The target was an SRPBCC family protein.

Target sequence: MILNFSFKLLAEGGKLLCQFSLYKTYRVVTTVPVDIVWRKLINLADMSWHPLFSQTDLPKGLIPKPGLIFQVVTRLTPIPIRVFVENVKPRELLSIRLLAIPGIEQRITYQIESTLCGSYISYSITLRGWLSPFIWWLIKPYSIKVADELVNAAAKFIY

Starting binder sequence: NEKDEIIEMIEEMAEKQEEAIEEDEDDFDFDAEAVLKEARETLENNGSQEWYDFLKIIYKKLQ

Here is the predicted structure of the unmutated complex.
Amino acid sequence: MILNFSFKLLAEGGKLLCQFSLYKTYRVVTTVPVDIVWRKLINLADMSWHPLFSQTDLPKGLIPKPGLIFQVVTRLTPIPIRVFVENVKPRELLSIRLLAIPGIEQRITYQIESTLCGSYISYSITLRGWLSPFIWWLIKPYSIKVADELVNAAAKFIY
Amino acid sequence: NEKDEIIEMIEEMAEKQEEAIEEDEDDFDFDAEAVLKEARETLENNGSQEWYDFLKIIYKKLQ
């Protein structure tokens, strides 16, 4: 009995685990080279381009590695949120988890792929927990813009 | 008594969200009773002033 419903969750691709969960991906194609986009993305001390994050407590020039823990402030609240870098694949992937808010877990993933004429960027957000619908309602207008604003900020460094 | 205020805020947010989801195409399977159950458990296990303040800000933003 217990084994059966655990097995069913795996077989259905996790959709039944998804009450109060959401997965969204936003993509943009750009002529900006991968190296330039990546360099802008990993500059976590500078959030001026980011629609939702206003600042971090990271020193300028720090290169993120898996396990790095830092604080971020969103434009929505003055309350610092603790986050950590989950995964880094240079020029390909940056994954960050937001922690320390009871009722919600959040993961942010940036993926960058080289194209013939530039880069293809995917920004993914995962929300889990009973606060997820409320938080999504607040952050959706900003989340839609993240990939575009990253590319716009990175484009300033082509020349 | 601050817990009672927080529960009332969550009830109001949940009612508004049920109404919004009926008009929206979001992927959430929203159930206000489930939200309130989870919220009460969260309050019982994790009630900090910083968390209460965060919820009050969220509530004001959703108004």
């Amino acid at each position: 009995m217990i084994l059966n419903f655990s097995f069913k969750l795996l077989a259905e691709g996790g959709k039944l685990l998804c009450q109060f969960s959401l997965y969204k991906t936003y993509r943009v194609v750009t002529t900006v080279p991968v190296d330039i986009v990546w360099r802008k993305l990993i500059n976590l001390a500078d959030m001026s381009w980011h629609p939702l994050f206003s600042q971090t407590d990271l020193p300028k020039g720090l290169i993120p590695k898996p396990g790095l823990i830092f604080q971020v402030v969103t434009r929505l609240t003055p309350i610092p949120i603790r986050v950590f870098v989950e995964n880094v694949k240079p020029r390909e992937l940056l994954s960050i988890r937001l922690l320390a808010i009871p009722g919600i877990e959040q993961r942010i993933t940036y993926q960058i792929e080289s194209t013939l004429c530039g880069s293809y960027i995917s920004y993914s957000i995962t929300l889990r927990g009973w606060l997820s619908p409320f938080i999504w309602w607040l952050i959706k207008p900003y989340s839609i813009k993240v990939a575009d604003e990253l590319v716009n900020a990175a484009a300033k460094f082509i020349y | 008594n601050e817990k009672d205020e927080i529960i009332e805020m969550i009830e109001e947010m949940a009612e508004k969200q049920e109404e919004a989801i009926e008009e929206d195409e979001d992927d959430f399977d929203f159930d206000a009773e489930a939200v309130l159950k989870e919220a009460r458990e969260t309050l019982e296990n994790n009630g900090s002033q910083e968390w209460y303040d965060f919820l009050k800000i969220i509530y004001k933003k959703l108004q």

All structures and changes in binding described here were predicted by computation, not measured.

## Round 1

Replacing the binder's alanine 39 with lysine and phenylalanine 54 with isoleucine left affinity in silico far below that of the starting design, which remained the reference. Ala39 had rested on target Trp130, and Phe54 on target Ile101 and Ile135. The variant could not be placed reliably. A long, charged lysine may have crowded the tryptophan, or isoleucine may have covered the nonpolar surface poorly.

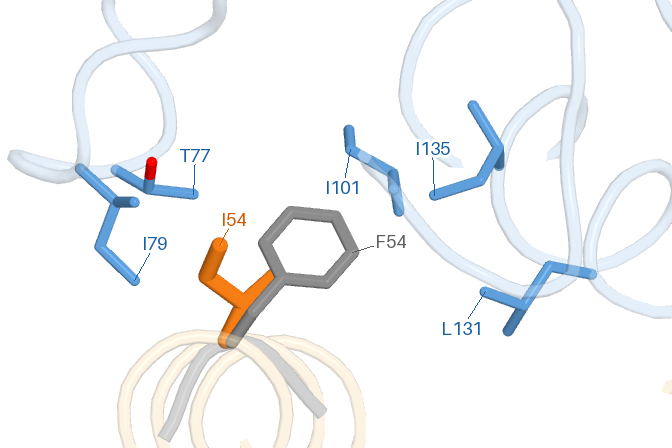
Phenylalanine 54 (gray) to isoleucine (orange), overlaid on the earlier pose, with target Ile101, Leu131 and Ile135 in blue. In every panel, a dashed line is a polar contact in that particular model; the text goes by what most predictions agree on, which may be fewer bonds.

## Round 2

With glutamate 38 changed to asparagine and asparagine 46 to tyrosine, predicted affinity went up, and this variant became the reference. Position 38 still lay against target Trp130, and position 46 against target Pro102. Aromatic rings often stack well on proline, which could have favored tyrosine, but this round did not separate the replacements.

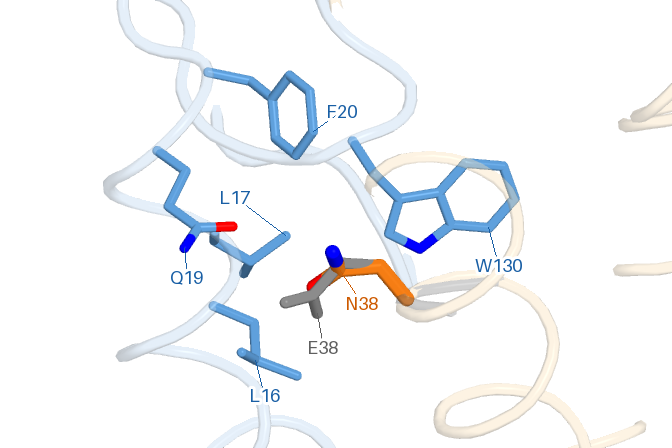
Glutamate 38 to asparagine near target Phe20 and Trp130, with the old binder overlaid on the new pose.

## Round 3

Aspartate 26 to phenylalanine with alanine 39 to isoleucine was expected to make binding much weaker than the reference's. Asp26 had only grazed target Lys24, whereas Ala39 sat on target Trp130. No dependable complex emerged. As in round 1, a large loss accompanied a bigger residue at 39, suggesting little room there.

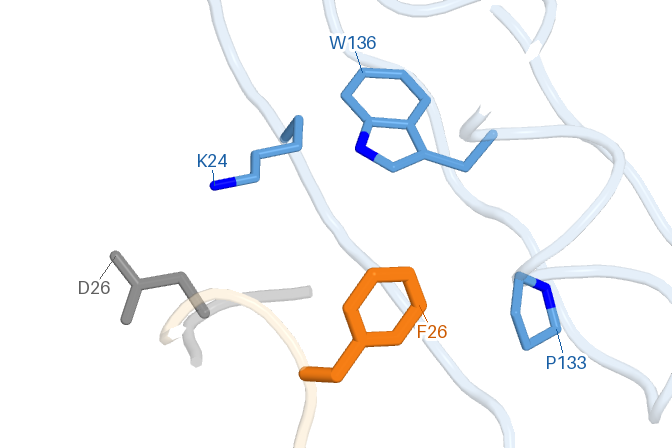
Aspartate 26 to phenylalanine, overlaid on the earlier pose, near target Lys24, Pro133 and Trp136.

## Round 4

Changing glutamate 11 to lysine and phenylalanine 28 to tyrosine lowered computed affinity relative to the reference. Neither residue at 11 made lasting contact. Phe28 had touched target Phe20, Ser21, Leu22, Ser132, Pro133 and Trp136, of which tyrosine kept only Leu22 and Pro133. Binder Gln17 also lost target Trp137. The added hydroxyl, costly to bury without a partner, probably suited this largely nonpolar site poorly.

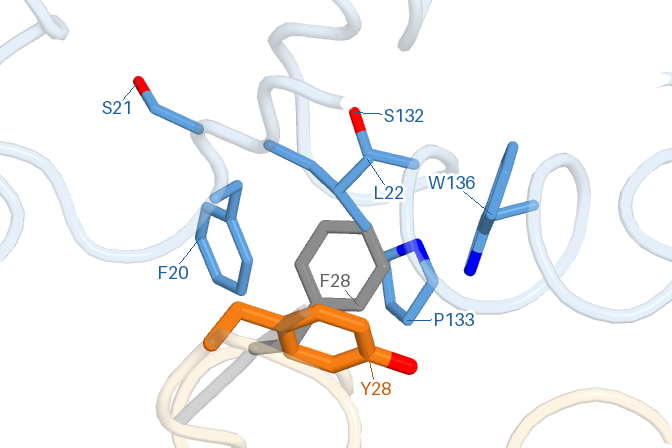
Phenylalanine 28 to tyrosine among target Phe20, Leu22, Pro133 and Trp136.

## Round 5

For methionine 13 to glutamine, glutamate 41 to arginine and isoleucine 58 to valine, predicted affinity went down. Gln13 stayed on target Phe134 and Val58 on target Ile135 and Leu138, while Arg41 settled against target Leu16. Binder Ile10 and Ala14 even gained contact with Phe134, and binder Gln17 hydrogen-bonded to the backbone of target Pro133. These contacts did not explain the loss, although polar glutamine and smaller valine both offered less hydrophobic surface.

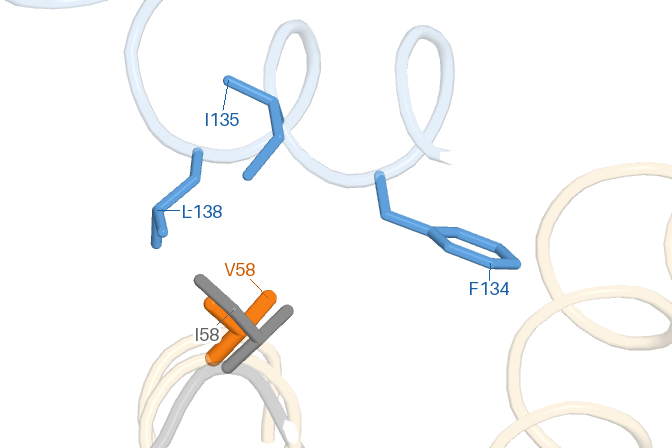
Isoleucine 58 to valine beside target Phe134, Ile135 and Leu138.

## Round 6

Methionine 9 to isoleucine, glutamine 17 to leucine and tryptophan 51 to phenylalanine were together expected to make binding neither stronger nor weaker, so the reference stood. Position 9 remained off the interface. Leu17 added target Pro133 to its neighbors Phe134 and Trp137. Phe51 traded target Trp130 for Leu131 and stayed on Pro102 but, lacking the indole NH, lost the hydrogen bond to that proline's backbone. Gains and losses may have cancelled.

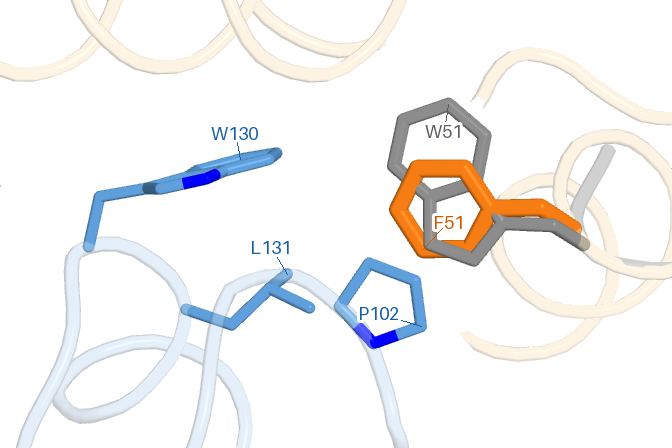
Tryptophan 51 to phenylalanine near target Pro102, Trp130 and Leu131, with the old binder overlaid on the new pose.

## Round 7

After asparagine 38 went to methionine, lysine 61 to arginine and leucine 62 to proline, modelled affinity fell far below the reference's, with no trustworthy bound arrangement. Asn38 had touched target Trp130, Lys61 had hydrogen-bonded to the backbone of target Leu76, and Leu62 had covered target Phe134, Trp137 and Leu138. Proline could have disrupted the end of the binder's third helix, though the other replacements could not be excluded.

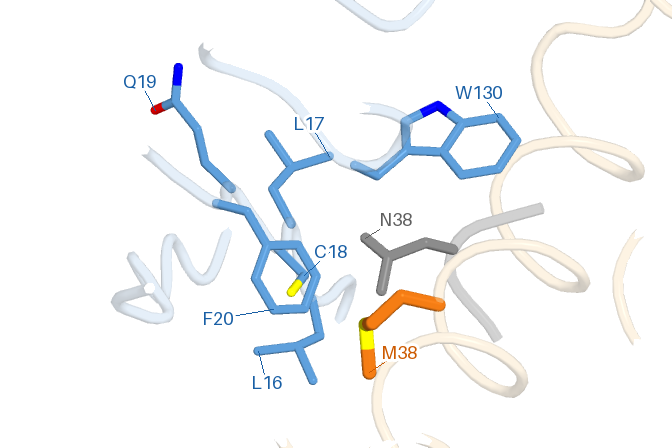
Asparagine 38 to methionine near target Gln19, Phe20 and Trp130.

## Round 8

With isoleucine 21 changed to alanine and asparagine 38 back to glutamate, predicted affinity stayed about the same, and the reference was kept. Position 21 had no persistent partner, and Glu38 met target Trp130 as asparagine had. This apparent tolerance pointed to binder Tyr46 as the likelier source of the gain in round 2.

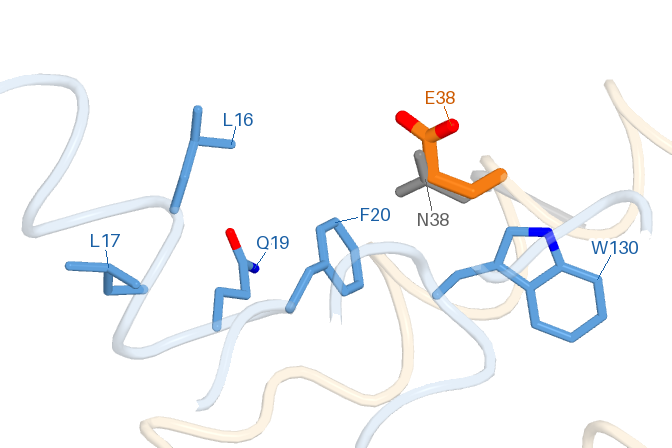
Asparagine 38 to glutamate near target Gln19, Phe20 and Trp130.

## Round 9

There was reason to expect that tyrosine 46 to arginine with lysine 61 to serine made binding weaker. Arg46 still met target Pro102. The short Ser61 kept target Leu138 but lost the hydrogen bond to the backbone of target Leu76. The binder shifted, bringing its Lys16 onto target Trp137 and its Val35 onto target Trp130, apparently without making up for the missing ring or bond.

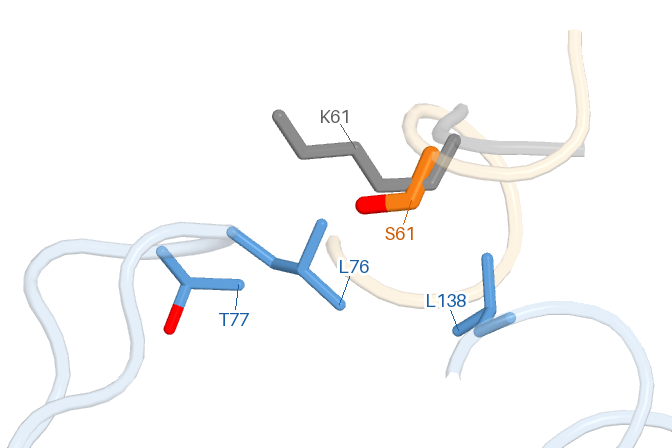
Lysine 61 to serine beside target Leu76, Thr77 and Leu138.

## Round 10

Asparagine 38 to methionine with alanine 39 to threonine gave a steep decline from the reference's affinity in silico. Both original residues had leaned on target Trp130, and the variant found no convincing position. Lysine, isoleucine and now threonine at 39 had each accompanied large losses, consistent with a tight fit, although Met38 had also figured in round 7.

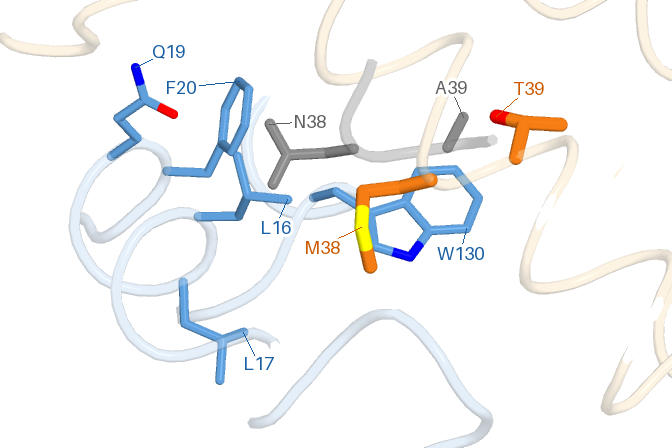
Asparagine 38 to methionine and alanine 39 to threonine near target Phe20 and Trp130.

## Round 11

For threonine 42 to isoleucine with leucine 62 to methionine, predicted affinity went down sharply. The complex was too uncertain to show new contacts. Thr42 had touched target Pro102 and Trp130 and hydrogen-bonded to the latter, which isoleucine's side chain could not do. Flexible methionine may also have fitted target Phe134, Trp137 and Leu138 less snugly.

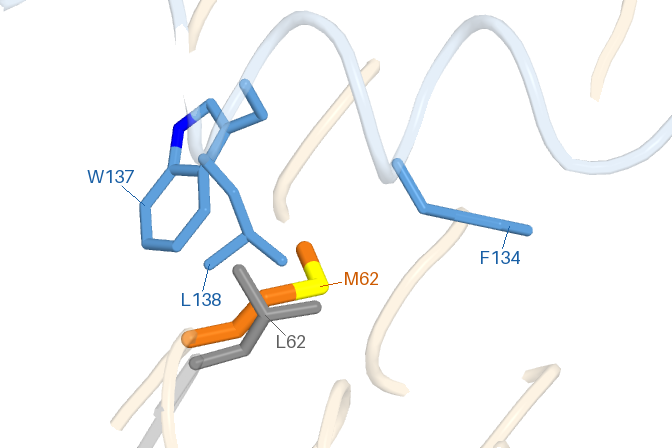
Leucine 62 to methionine beside target Phe134, Trp137 and Leu138.

## Round 12

Aspartate 24 to tyrosine with phenylalanine 54 to glutamate was expected to weaken binding greatly. Asp24 had formed a salt bridge with target Lys140, and Phe54 had rested on target Ile101. The variant had no reliable placement, but removing a paired charge and putting a charge against a hydrophobic surface were both plausible costs.

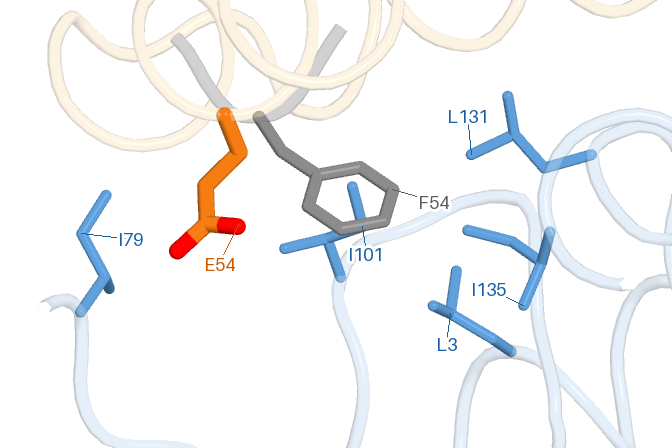
Phenylalanine 54 to glutamate among target Ile79, Ile101, Leu131 and Ile135.

## Round 13

Glutamine 17 to leucine, tryptophan 51 to phenylalanine and leucine 62 to phenylalanine improved computed affinity over the reference, and all three were carried forward. Leu17 again reached target Pro133, Phe51 retained only its packing on target Pro102, and binder Ala14 gained target Phe134. Phe62 kept leucine's target partners, Phe134, Trp137 and Leu138.

The first two replacements had made little difference in round 6, alongside a change away from the interface. Phe62 was therefore the likeliest contributor, perhaps because its broad ring suited its aromatic neighbors.

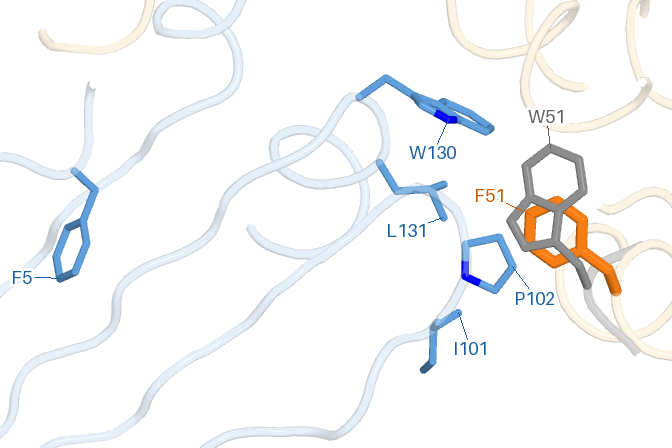
Tryptophan 51 to phenylalanine near target Ile101, Pro102 and Trp130.

## Round 14

With alanine 34 changed to tryptophan and lysine 61 to phenylalanine, predicted affinity went up, giving a new reference. Ala34 had scarcely reached target Phe20, whereas Trp34 spread across target Gln19, Phe20, Gly129 and Trp130. Phe61 gave up the backbone hydrogen bond to target Leu76 but lay against Leu76, Thr77 and Leu138. As the binder shifted, its Phe28 gained target Trp136 and its Val35 left Phe20. Either new ring, or both, may have helped by burying more surface.

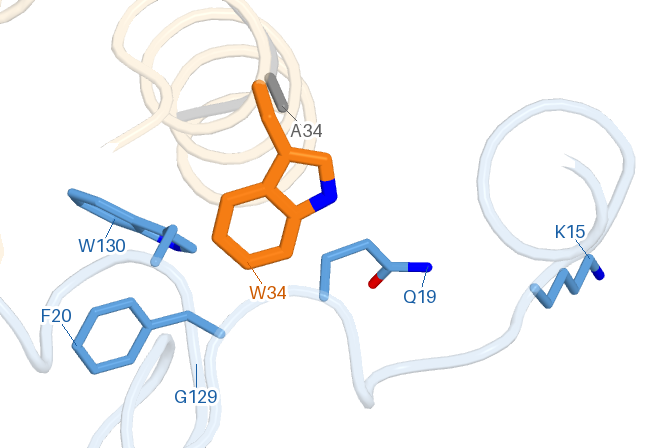
Alanine 34 to tryptophan beside target Gln19, Phe20, Gly129 and Trp130.

## Round 15

There was reason to expect that phenylalanine 30 to leucine with threonine 42 to isoleucine made binding far weaker. Leu30 held target Pro133 but lost Phe134. Ile42 still touched target Trp130, without the hydrogen bond or the contact with target Pro102. The binder moved, and its Trp34 left target Gly129. Both the missing ring and the missing hydroxyl may have mattered.

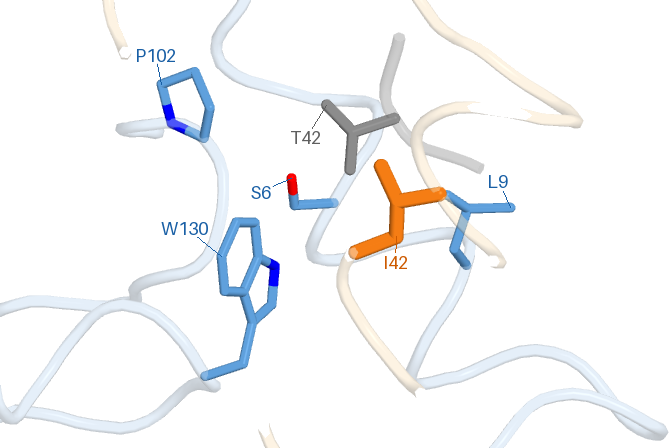
Threonine 42 to isoleucine near target Pro102 and Trp130.

## Round 16

Changing both leucine 17 and threonine 42 to isoleucine left modelled affinity far below the reference's. Ile17 lost target Trp137, and Ile42 gained target Leu16 but again lacked the bond to target Trp130. The binder shifted, rearranging the contacts of its loop residues Phe28 and Phe30. Ile42 had now accompanied large losses with three different partner replacements, strongly suggesting a need for threonine's hydroxyl or smaller size.

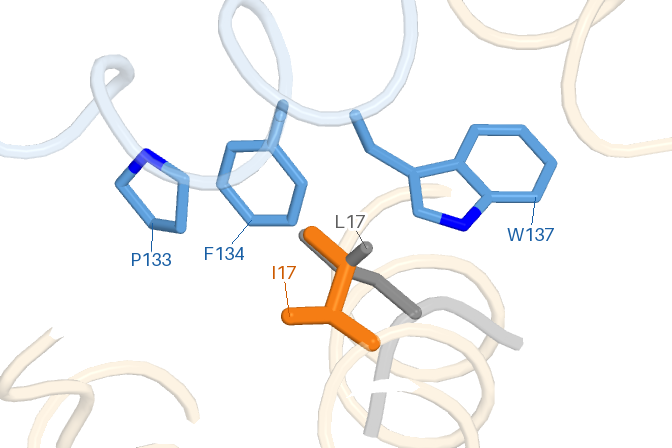
Leucine 17 to isoleucine beside target Pro133, Phe134 and Trp137.

## Round 17

For aspartate 29 to isoleucine with phenylalanine 62 to methionine, predicted affinity went down. Position 29 only skimmed the target in either form. Met62 kept target Phe134 and Trp137 but lost Leu138. In the shifted complex, binder Ala14 left Phe134, and binder Phe28 left target Pro133 and Trp136. A rigid ring at 62 may have helped seat the whole binder.

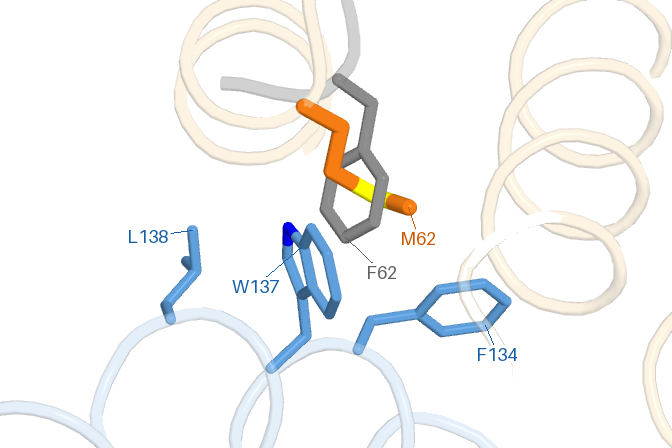
Phenylalanine 62 to methionine beside target Phe134, Trp137 and Leu138.

## Round 18

Methionine 13 to phenylalanine with tyrosine 46 to isoleucine was expected to make binding much weaker. The positions kept their respective target partners, Phe134 and Pro102, but binder Ala14 and Phe30 both lost Phe134. The bulky Phe13 may have displaced its neighbors, while Ile46, like arginine earlier, offered the proline no aromatic face.

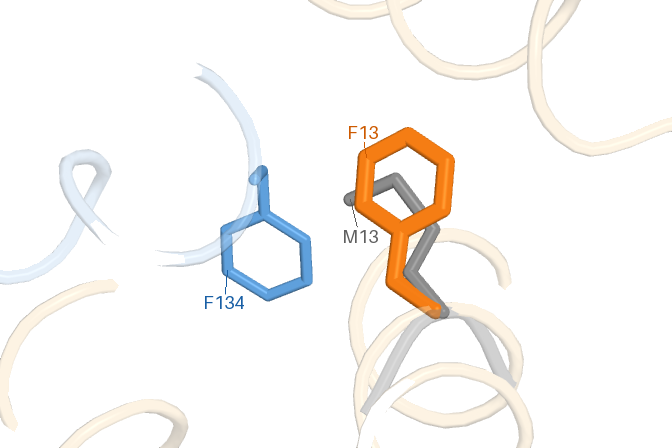
Methionine 13 to phenylalanine beside target Phe134.

## Round 19

With alanine 14 changed to tyrosine and valine 35 to isoleucine, affinity in silico was on par with the reference, and neither replacement was kept. Both positions still touched target Phe134. Binder Asp26 gained a hydrogen bond to target Trp136, while binder Phe30 lost Phe134, so the added bulk seemed merely to redistribute contacts.

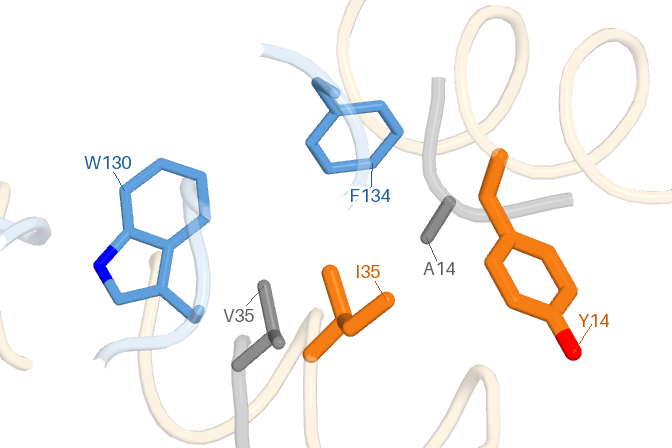
Alanine 14 to tyrosine and valine 35 to isoleucine near target Trp130 and Phe134.

## What the predictions favored

The best design came from round 14 and was predicted to bind far better than the start, with a confidently modelled interface. It carried the new residues Leu17, Trp34, Asn38, Tyr46, Phe51, Phe61 and Phe62.

Final binder sequence: NEKDEIIEMIEEMAEKLEEAIEEDEDDFDFDAEWVLKNARETLENYGSQEFYDFLKIIYKFFQ

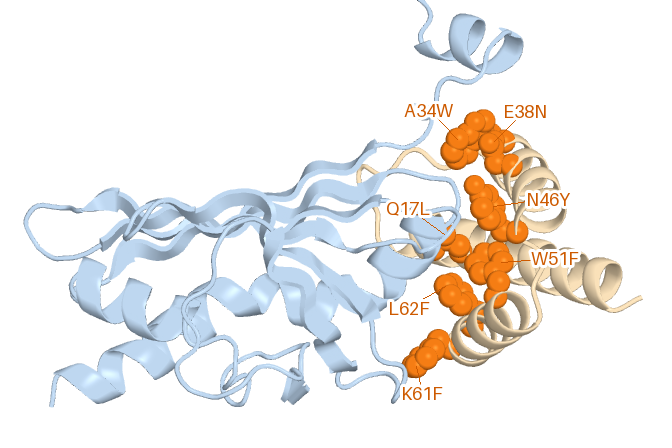
The final complex, with the target pale blue, the binder pale orange and side chains that differ from the start as orange spheres.

The predictions favored broad hydrophobic coverage of target Trp130 and the following helix, especially Pro133, Phe134, Trp137 and Leu138. The binder covered that helix with aliphatic side chains at 13, 17 and 58 and phenylalanines at 28, 30 and 62. Its aromatic rings at 34, 46, 51, 54 and 61 reached the surrounding target loops, and its Asp24 and Asp26 paired with target Lys140. Beside target Trp130, the preference appeared more exacting: a small alanine at binder position 39 and a hydrogen-bonding threonine at 42.

Because replacements came in groups, these preferences remained inferences. The predictions argued against enlarging binder position 39, placing isoleucine at 42, adding polarity at 13, 28 or 54, crowding 13 with a ring, or removing the rings at 46 and 62.